# Antibody changes at a loop of an RlpA-like barrel

An arginine flanked by glycines sits in a loop of the target, a bacterial RlpA-like protein with a double-psi beta-barrel domain. It offers a binder a positive charge and a long side chain, while its neighbours leave the backbone accessible.

Target sequence: MTKSTLVLATAALFLGASATQSQAQSRSGRAAYNLPSRHMTTAARYEPIGSILKVTNPHTGKTITVRVDGRGPYNGNRILDLSTGSFKALYGSLGRGVGPVKYTVIKRGK

Starting antibody Fv: VH: EVQLQESGPSLVKPSQTLSLTCSVTGDSDTDSNLSWIRKFPGNKLEYMGYISKNELTGYHPSLKSRISITRDTSKNQYYLQLNSVTTEDTATYYCARGDLEYWGQGTSVTVSS VL: DIVLTQSPATLSVTPGDSVSLSCRASQSVGKYLHWYQQKSHESPRLLIKYASILASGIPSRFSGSGSGTDFTLSINSVETEDFGMYFCQQSNDDLYTFGGGTKLEIK

All structures and effects on binding described here come from computation, and none from experiment. Antibody residues carry H: for the heavy chain or L: for the light chain, and are numbered sequentially along each. Target residues, such as that arginine, Arg96, have no prefix. Each mutant is made from the running best and compared with it.

## L:Y32L/L:K49L

With L:Y32L/L:K49L, computed binding goes down. In CDR-L1, L:Tyr32 rests against Thr60, Tyr91 and Gly92 and hydrogen-bonds to the Leu90 backbone. Leucine has no hydroxyl for that bond and only grazes the patch. Framework position L:49 hardly reaches His59 with either side chain, so the missing tyrosine is the likelier cause. The starting design remains the running best.

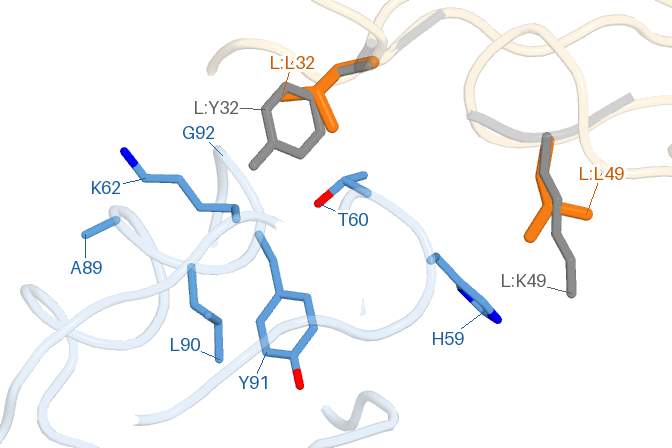
L:Y32L/L:K49L near His59, Thr60, Leu90 and Tyr91, with old side chains gray, new ones orange and target residues blue. The close-ups each come from a single predicted structure, whose polar contacts are dashed; a bond that most other predictions lack is treated as absent in the text.

## H:N33A/H:Y50W/H:S52R/L:S91E

The mutant H:N33A/H:Y50W/H:S52R/L:S91E is expected to be a weaker binder and is not kept. H:Asn33, in CDR-H1, hydrogen-bonds to Tyr33 and to the backbone of Leu94, Gly95 and Arg96, and alanine gives all of this up. In CDR-H2, H:Trp50 covers Leu94 and Gly95 as tyrosine does, while H:Arg52 bonds to the Tyr33 backbone but brings positive charge near Arg78. L:Glu91 gains a salt bridge to Arg96, apparently too little compensation.

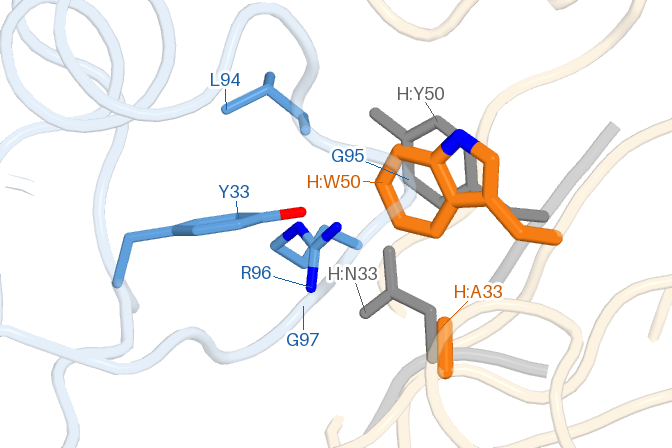
H:N33A/H:Y50W beside Tyr33 and the stretch from Leu94 to Gly97.

## L:Y50W/L:Y96W

Computed binding goes up with L:Y50W/L:Y96W, which becomes the running best. In CDR-L2, L:Trp50 keeps the tyrosine's contacts with His59 and Thr60 and trades a hydrogen bond to Arg96 for packing against Tyr91 and Arg96. In CDR-L3, L:Trp96 still hydrogen-bonds to Ser93 and now also lies against Ser93, Gly95 and Arg96. The broader rings probably cover the loop better, although their separate contributions are unknown. Elsewhere, H:Asp31 loses its salt bridge to Arg30.

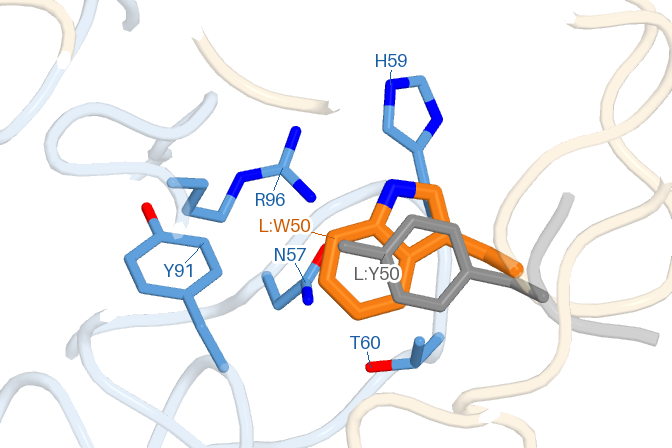
L:Y50W with His59, Thr60, Tyr91 and Arg96.

## H:S32Y/H:E55D/L:D93S/L:D94Q

Adding H:S32Y/H:E55D/L:D93S/L:D94Q is expected to give a stronger binder, and these changes carry forward. H:Tyr32 reaches Val98, which serine only brushes, and neighbouring H:Asp31 settles against Ala32. Positions H:55 and L:93 have little or no contact before or after. L:Gln94 touches Lys88 and Ser93 but lacks the aspartate's salt bridge to Lys88 and its bond to the Leu94 backbone. The salt bridge from H:Asp99 to Arg96 also disappears. New nonpolar contact may outweigh such losses, but the contacts explain the gain only partly.

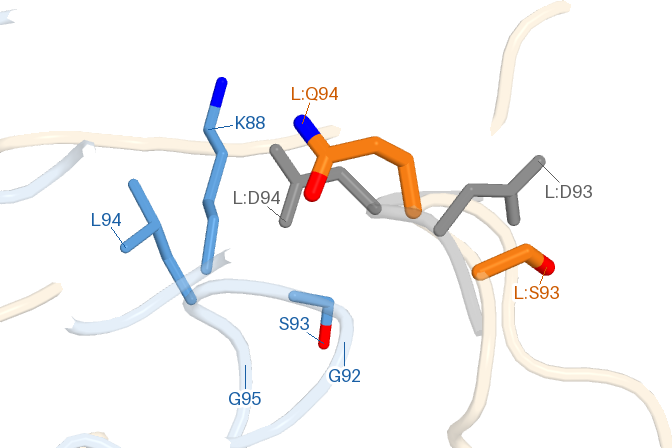
L:D94Q/L:D93S near Lys88, Gly92, Ser93 and Leu94.

## H:D31S/L:Y32H/L:W50Q/L:S93Q

After H:D31S/L:Y32H/L:W50Q/L:S93Q, computed binding goes down sharply, so the running best stands. The mutant cannot be placed reliably on the target, leaving only the old contacts to reason from. Serine cannot replace the salt bridge from H:Asp31 to Arg78, and the smaller residues at L:32 and L:50 would offer less aromatic surface around Thr60. L:Ser93 has little contact to lose.

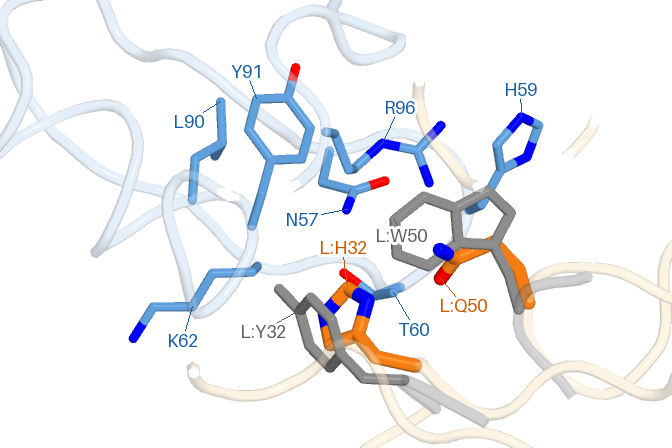
L:Y32H/L:W50Q laid onto the running best's pose, near His59, Thr60, Tyr91 and Arg96.

## H:D31L/H:Y50W/H:L56V/L:W50Y

H:D31L/H:Y50W/H:L56V/L:W50Y is expected to be a much weaker binder and is dropped. Its position on the target is uncertain. Leucine at H:31 removes the charge facing Arg78, valine shortens the H:56 side chain that meets Tyr33 and Pro36, and L:50 returns to a smaller ring. H:50 grows beside Leu94 and Gly95. This mutant and the previous one both remove H:Asp31 and L:Trp50, suggesting that at least one matters.

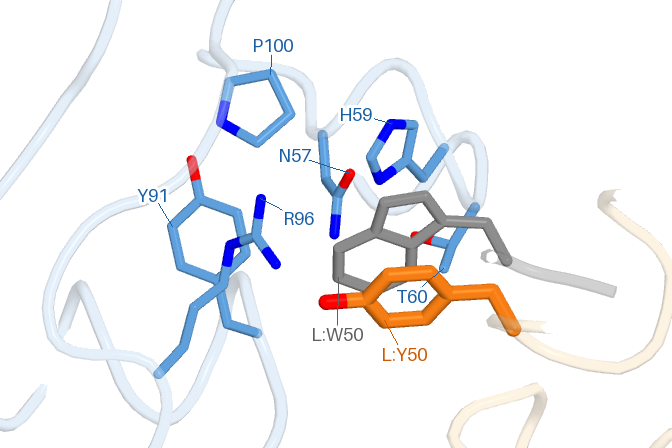
L:W50Y among His59, Thr60, Arg96 and Pro100.

## H:N33R/H:L56I/L:Y32W/L:S91D

Computed binding falls steeply for H:N33R/H:L56I/L:Y32W/L:S91D, and nothing carries forward. No dependable model of the complex emerges. A long, positive arginine at H:33 plausibly fits poorly where asparagine bonds to the backbone around Arg96. Tryptophan could also disturb the bonds that L:Tyr32 makes to Thr60 and Leu90. The effects of reshaping H:Leu56 and adding charge at L:91 cannot be separated out.

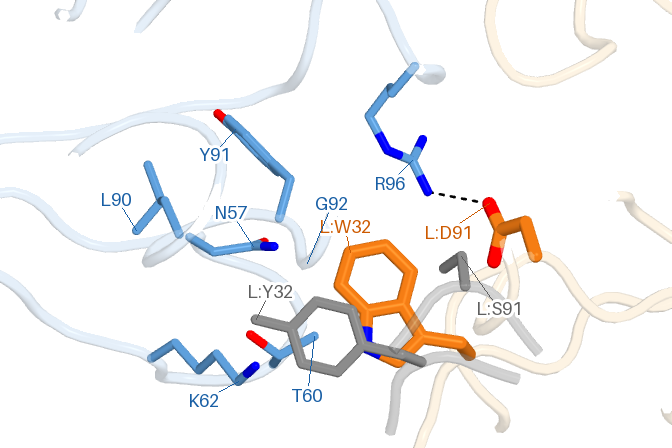
L:Y32W/L:S91D near Thr60, Leu90, Tyr91 and Arg96.

## H:N33L/H:N54S/H:G98I/L:Y32M

A much weaker binder is expected from H:N33L/H:N54S/H:G98I/L:Y32M, which is set aside. Its new contacts cannot be modelled with confidence. Leucine is about the size of H:Asn33 but cannot make side-chain hydrogen bonds. Serine may be too short to reach Asn34 as H:Asn54 does, and methionine lacks the ring and hydroxyl of L:Tyr32. In CDR-H3, H:Ile98 adds bulk where glycine lies near Gly95 and Arg96.

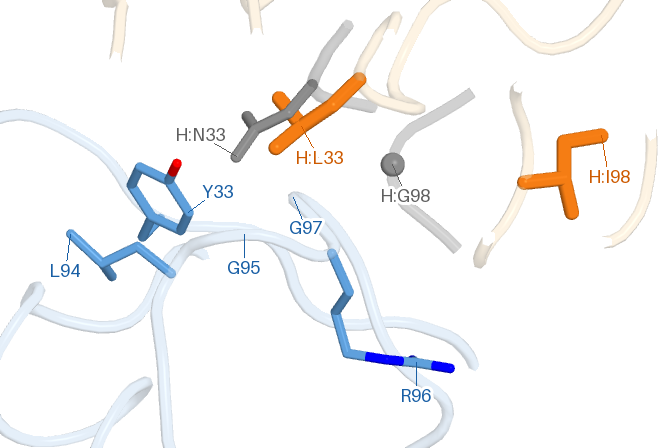
H:N33L/H:G98I with Tyr33, Gly95, Arg96 and Gly97.

## H:S35A/H:S52N/H:G58L/L:Y32N

With H:S35A/H:S52N/H:G58L/L:Y32N, computed binding goes up, giving a new running best. H:Asn52 hydrogen-bonds to Tyr33, which serine simply leans against. H:Ala35 and H:Leu58 make no lasting target contact. L:Asn32 gives up the tyrosine's bonds to Thr60 and Leu90, so those are evidently dispensable here.

Elsewhere, L:Trp50 regains Tyr91, H:Asp99 closes against Arg96 and the L:Ser91 backbone bonds to Ser93, while L:Gln94 leaves Lys88. The gain may come from the new bond to Tyr33, from a slight resettling of the interface, or from both.

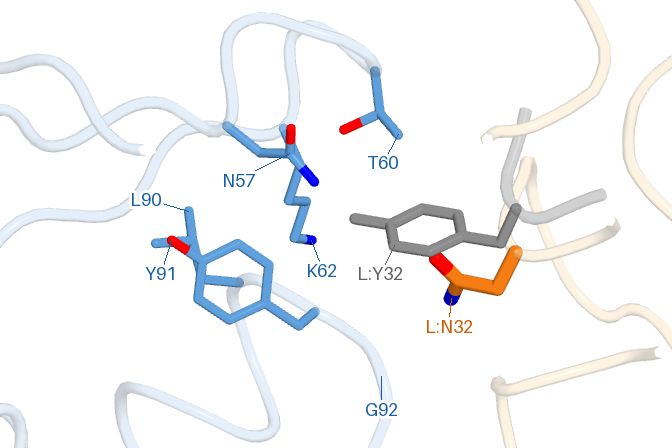
L:Y32N beside Thr60, Leu90, Tyr91 and Gly92.

## H:D29G/H:Y50V/L:N92D/L:S93D

The changes H:D29G/H:Y50V/L:N92D/L:S93D send computed binding far down and are not kept. Glycine at H:29 removes a salt bridge to Arg30. H:Tyr50 covers Leu94 and Gly95, whereas valine scarcely reaches Gly95. The new light-chain aspartates skim the loop without finding a charged partner. H:Asn33, though unchanged, loses its backbone bond to Arg96, which suggests that this bond depends on the surrounding fit.

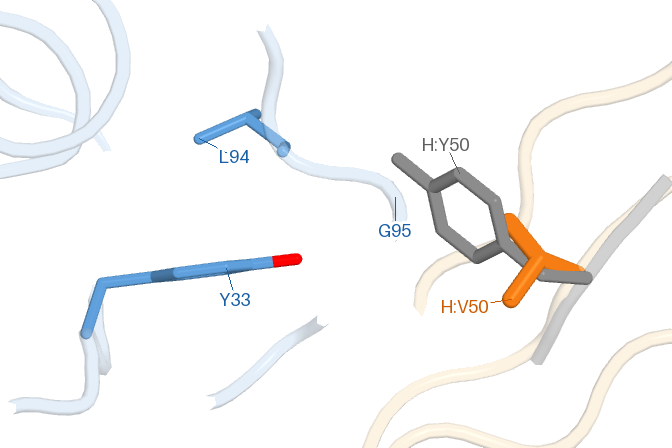
H:Y50V with Tyr33, Leu94 and Gly95.

## H:N52L/H:N54M/H:G98L/L:S93K

H:N52L/H:N54M/H:G98L/L:S93K is expected to bind far more weakly, leaving the running best in place. The CDR-H2 asparagines' hydrogen bonds to Tyr33 and Asn34 give way to nonpolar contact: H:Leu52 meets Leu94, and H:Met54 meets Tyr33, Asn34 and Pro36. H:Leu98 hardly touches the target, and L:Lys93 makes no steady contact. H:Asn33 also lets go of Arg96, and L:Gln94 loses a bond to the Leu94 backbone. Extra packing seems a poor substitute for these polar contacts.

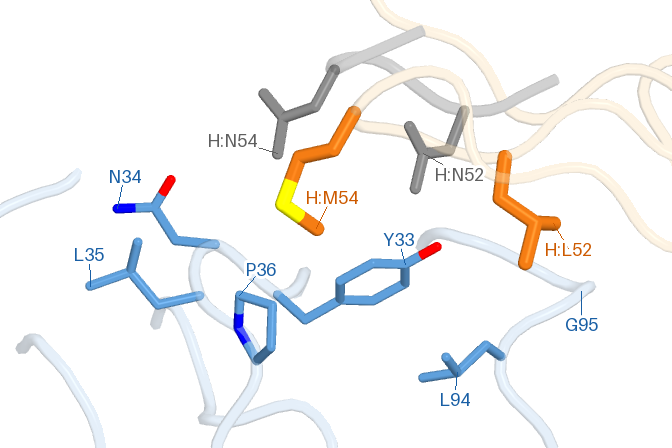
H:N54M/H:N52L near Tyr33, Asn34, Pro36 and Leu94.

## H:Y32K/H:Y50F/H:G98E/H:D99E

For H:Y32K/H:Y50F/H:G98E/H:D99E, computed binding drops greatly, and the mutant is discarded. H:Lys32 gives up Val98 and puts positive charge near Arg30. H:Glu98 gains a salt bridge to Arg30, H:Phe50 keeps the tyrosine's contacts, and H:Glu99 preserves the Arg96 salt bridge that H:Asp99 again makes in the running best. However, H:Asn33 loses its packing against Gly95 and Arg96 and its backbone bond to Arg96. That disturbance probably costs more than the new charge pair returns.

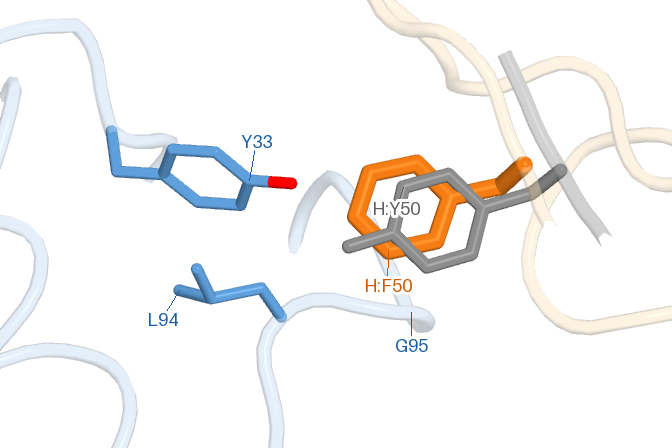
H:Y50F beside Tyr33, Leu94 and Gly95.

## H:Y50F/H:N54V/H:G98I/H:D99H

The combination H:Y50F/H:N54V/H:G98I/H:D99H is expected to be a far weaker binder and is not adopted. H:His99 replaces the salt bridge to Arg96 with a hydrogen bond, and H:Val54 touches Asn34 without bonding to it. H:Phe50 packs as tyrosine does, while H:Ile98 finds no stable contact. The bonds from H:Asn52 to Tyr33 and from the H:Asn33 backbone to Arg96 vanish too, so an eroded polar network is a likely explanation.

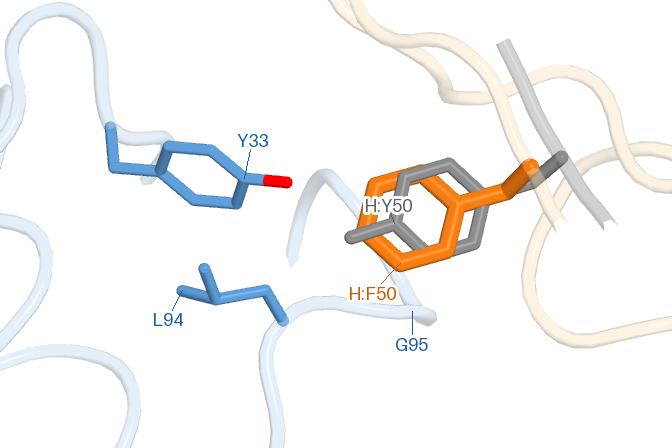
H:Y50F shown with target residues Tyr33, Leu94 and Gly95.

## H:N33A/H:D99E

Computed binding goes down by a wide margin with H:N33A/H:D99E, and the running best is unchanged. Glutamate keeps the aspartate's packing and salt bridge with Arg96. Alanine at H:33 loses the hydrogen bonds to the backbone from Leu94 to Arg96 and only brushes the loop. This points to the asparagine, although a cost from the longer acid cannot be excluded.

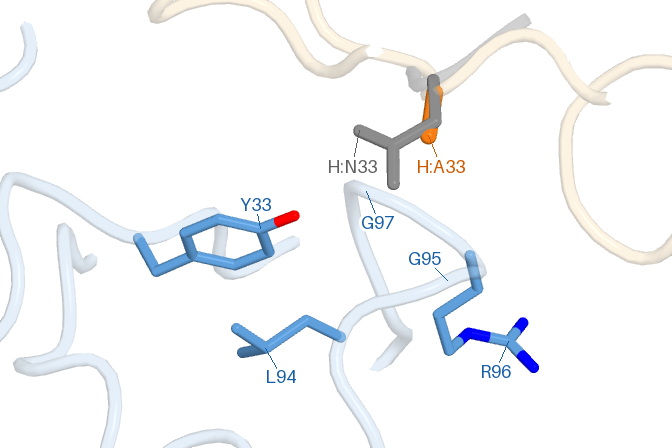
H:N33A facing Tyr33, Leu94, Gly95, Arg96 and Gly97.

## H:D29Y/H:D31E/H:N33G/H:Y50F

H:D29Y/H:D31E/H:N33G/H:Y50F is expected to be a much weaker binder and is not retained. H:Tyr29 forfeits the salt bridge to Arg30, and H:Gly33 has no lasting hold on the loop. H:Glu31 still pairs with Arg78, though it leaves Ala32, and H:Phe50 still covers Leu94 and Gly95. The losses at H:29 and H:33 are therefore the likeliest causes.

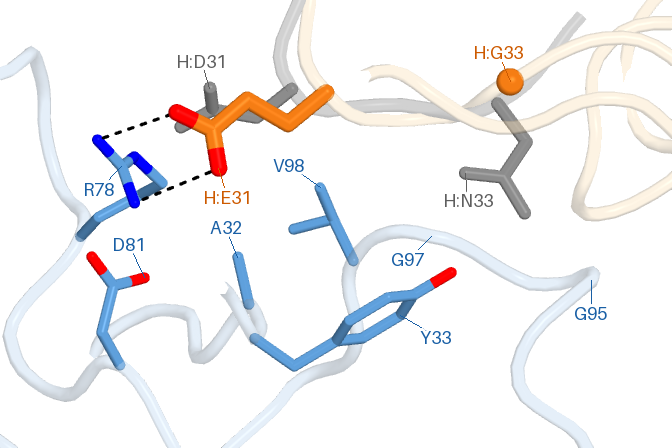
H:D31E/H:N33G near Ala32, Tyr33, Arg78 and Gly95.

## The resulting design

The overall best combines H:S32Y/H:S35A/H:S52N/H:E55D/H:G58L with L:Y32N/L:Y50W/L:D93S/L:D94Q/L:Y96W. It is expected to be a much stronger binder than the starting design, and its interface is predicted with confidence.

Final sequence: VH: EVQLQESGPSLVKPSQTLSLTCSVTGDSDTDYNLAWIRKFPGNKLEYMGYINKNDLTLYHPSLKSRISITRDTSKNQYYLQLNSVTTEDTATYYCARGDLEYWGQGTSVTVSS VL: DIVLTQSPATLSVTPGDSVSLSCRASQSVGKNLHWYQQKSHESPRLLIKWASILASGIPSRFSGSGSGTDFTLSINSVETEDFGMYFCQQSNSQLWTFGGGTKLEIK

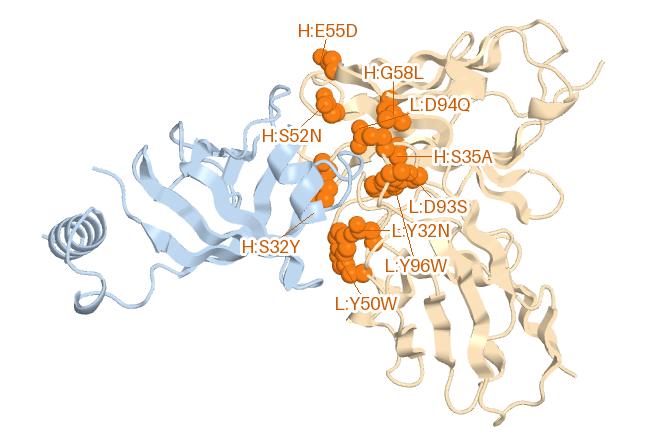
The whole final complex, with the target pale blue, the binder pale orange and side chains that differ from the start as orange spheres.

## What this target wants from a binder

The predictions favor a close fit to the loop from Ser93 to Arg96. Because the changes come in groups, the preference at any one position is an inference. At the centre, a compact amide, H:Asn33, bonds to the exposed backbone, and an acid, H:Asp99, pairs with Arg96. Large aromatic side chains surround them: H:Tyr50 on Leu94 and Gly95, L:Trp96 on Gly95 and Arg96, L:Trp50 across His59, Thr60, Tyr91 and Arg96, and H:Tyr32 on Val98.

Toward the edge, the predictions favor acids at H:29 and H:31 for Arg30 and Arg78, and hydrogen-bonding amides at H:52 and H:54 for Tyr33 and Asn34. H:Lys53, never varied, pairs with Asp81. Neither a ring at L:32 nor an acid at L:94 appears essential.

The predictions disfavor replacing H:Asn33, placing new positive charge near Arg30 or Arg78, and exchanging the CDR-H2 amides for hydrophobic residues. H:98 seems best left as glycine, since every mutant that enlarges it has far lower computed binding. Above all, they argue against changes that loosen the backbone bond between H:Asn33 and Arg96, even when those changes add contacts elsewhere.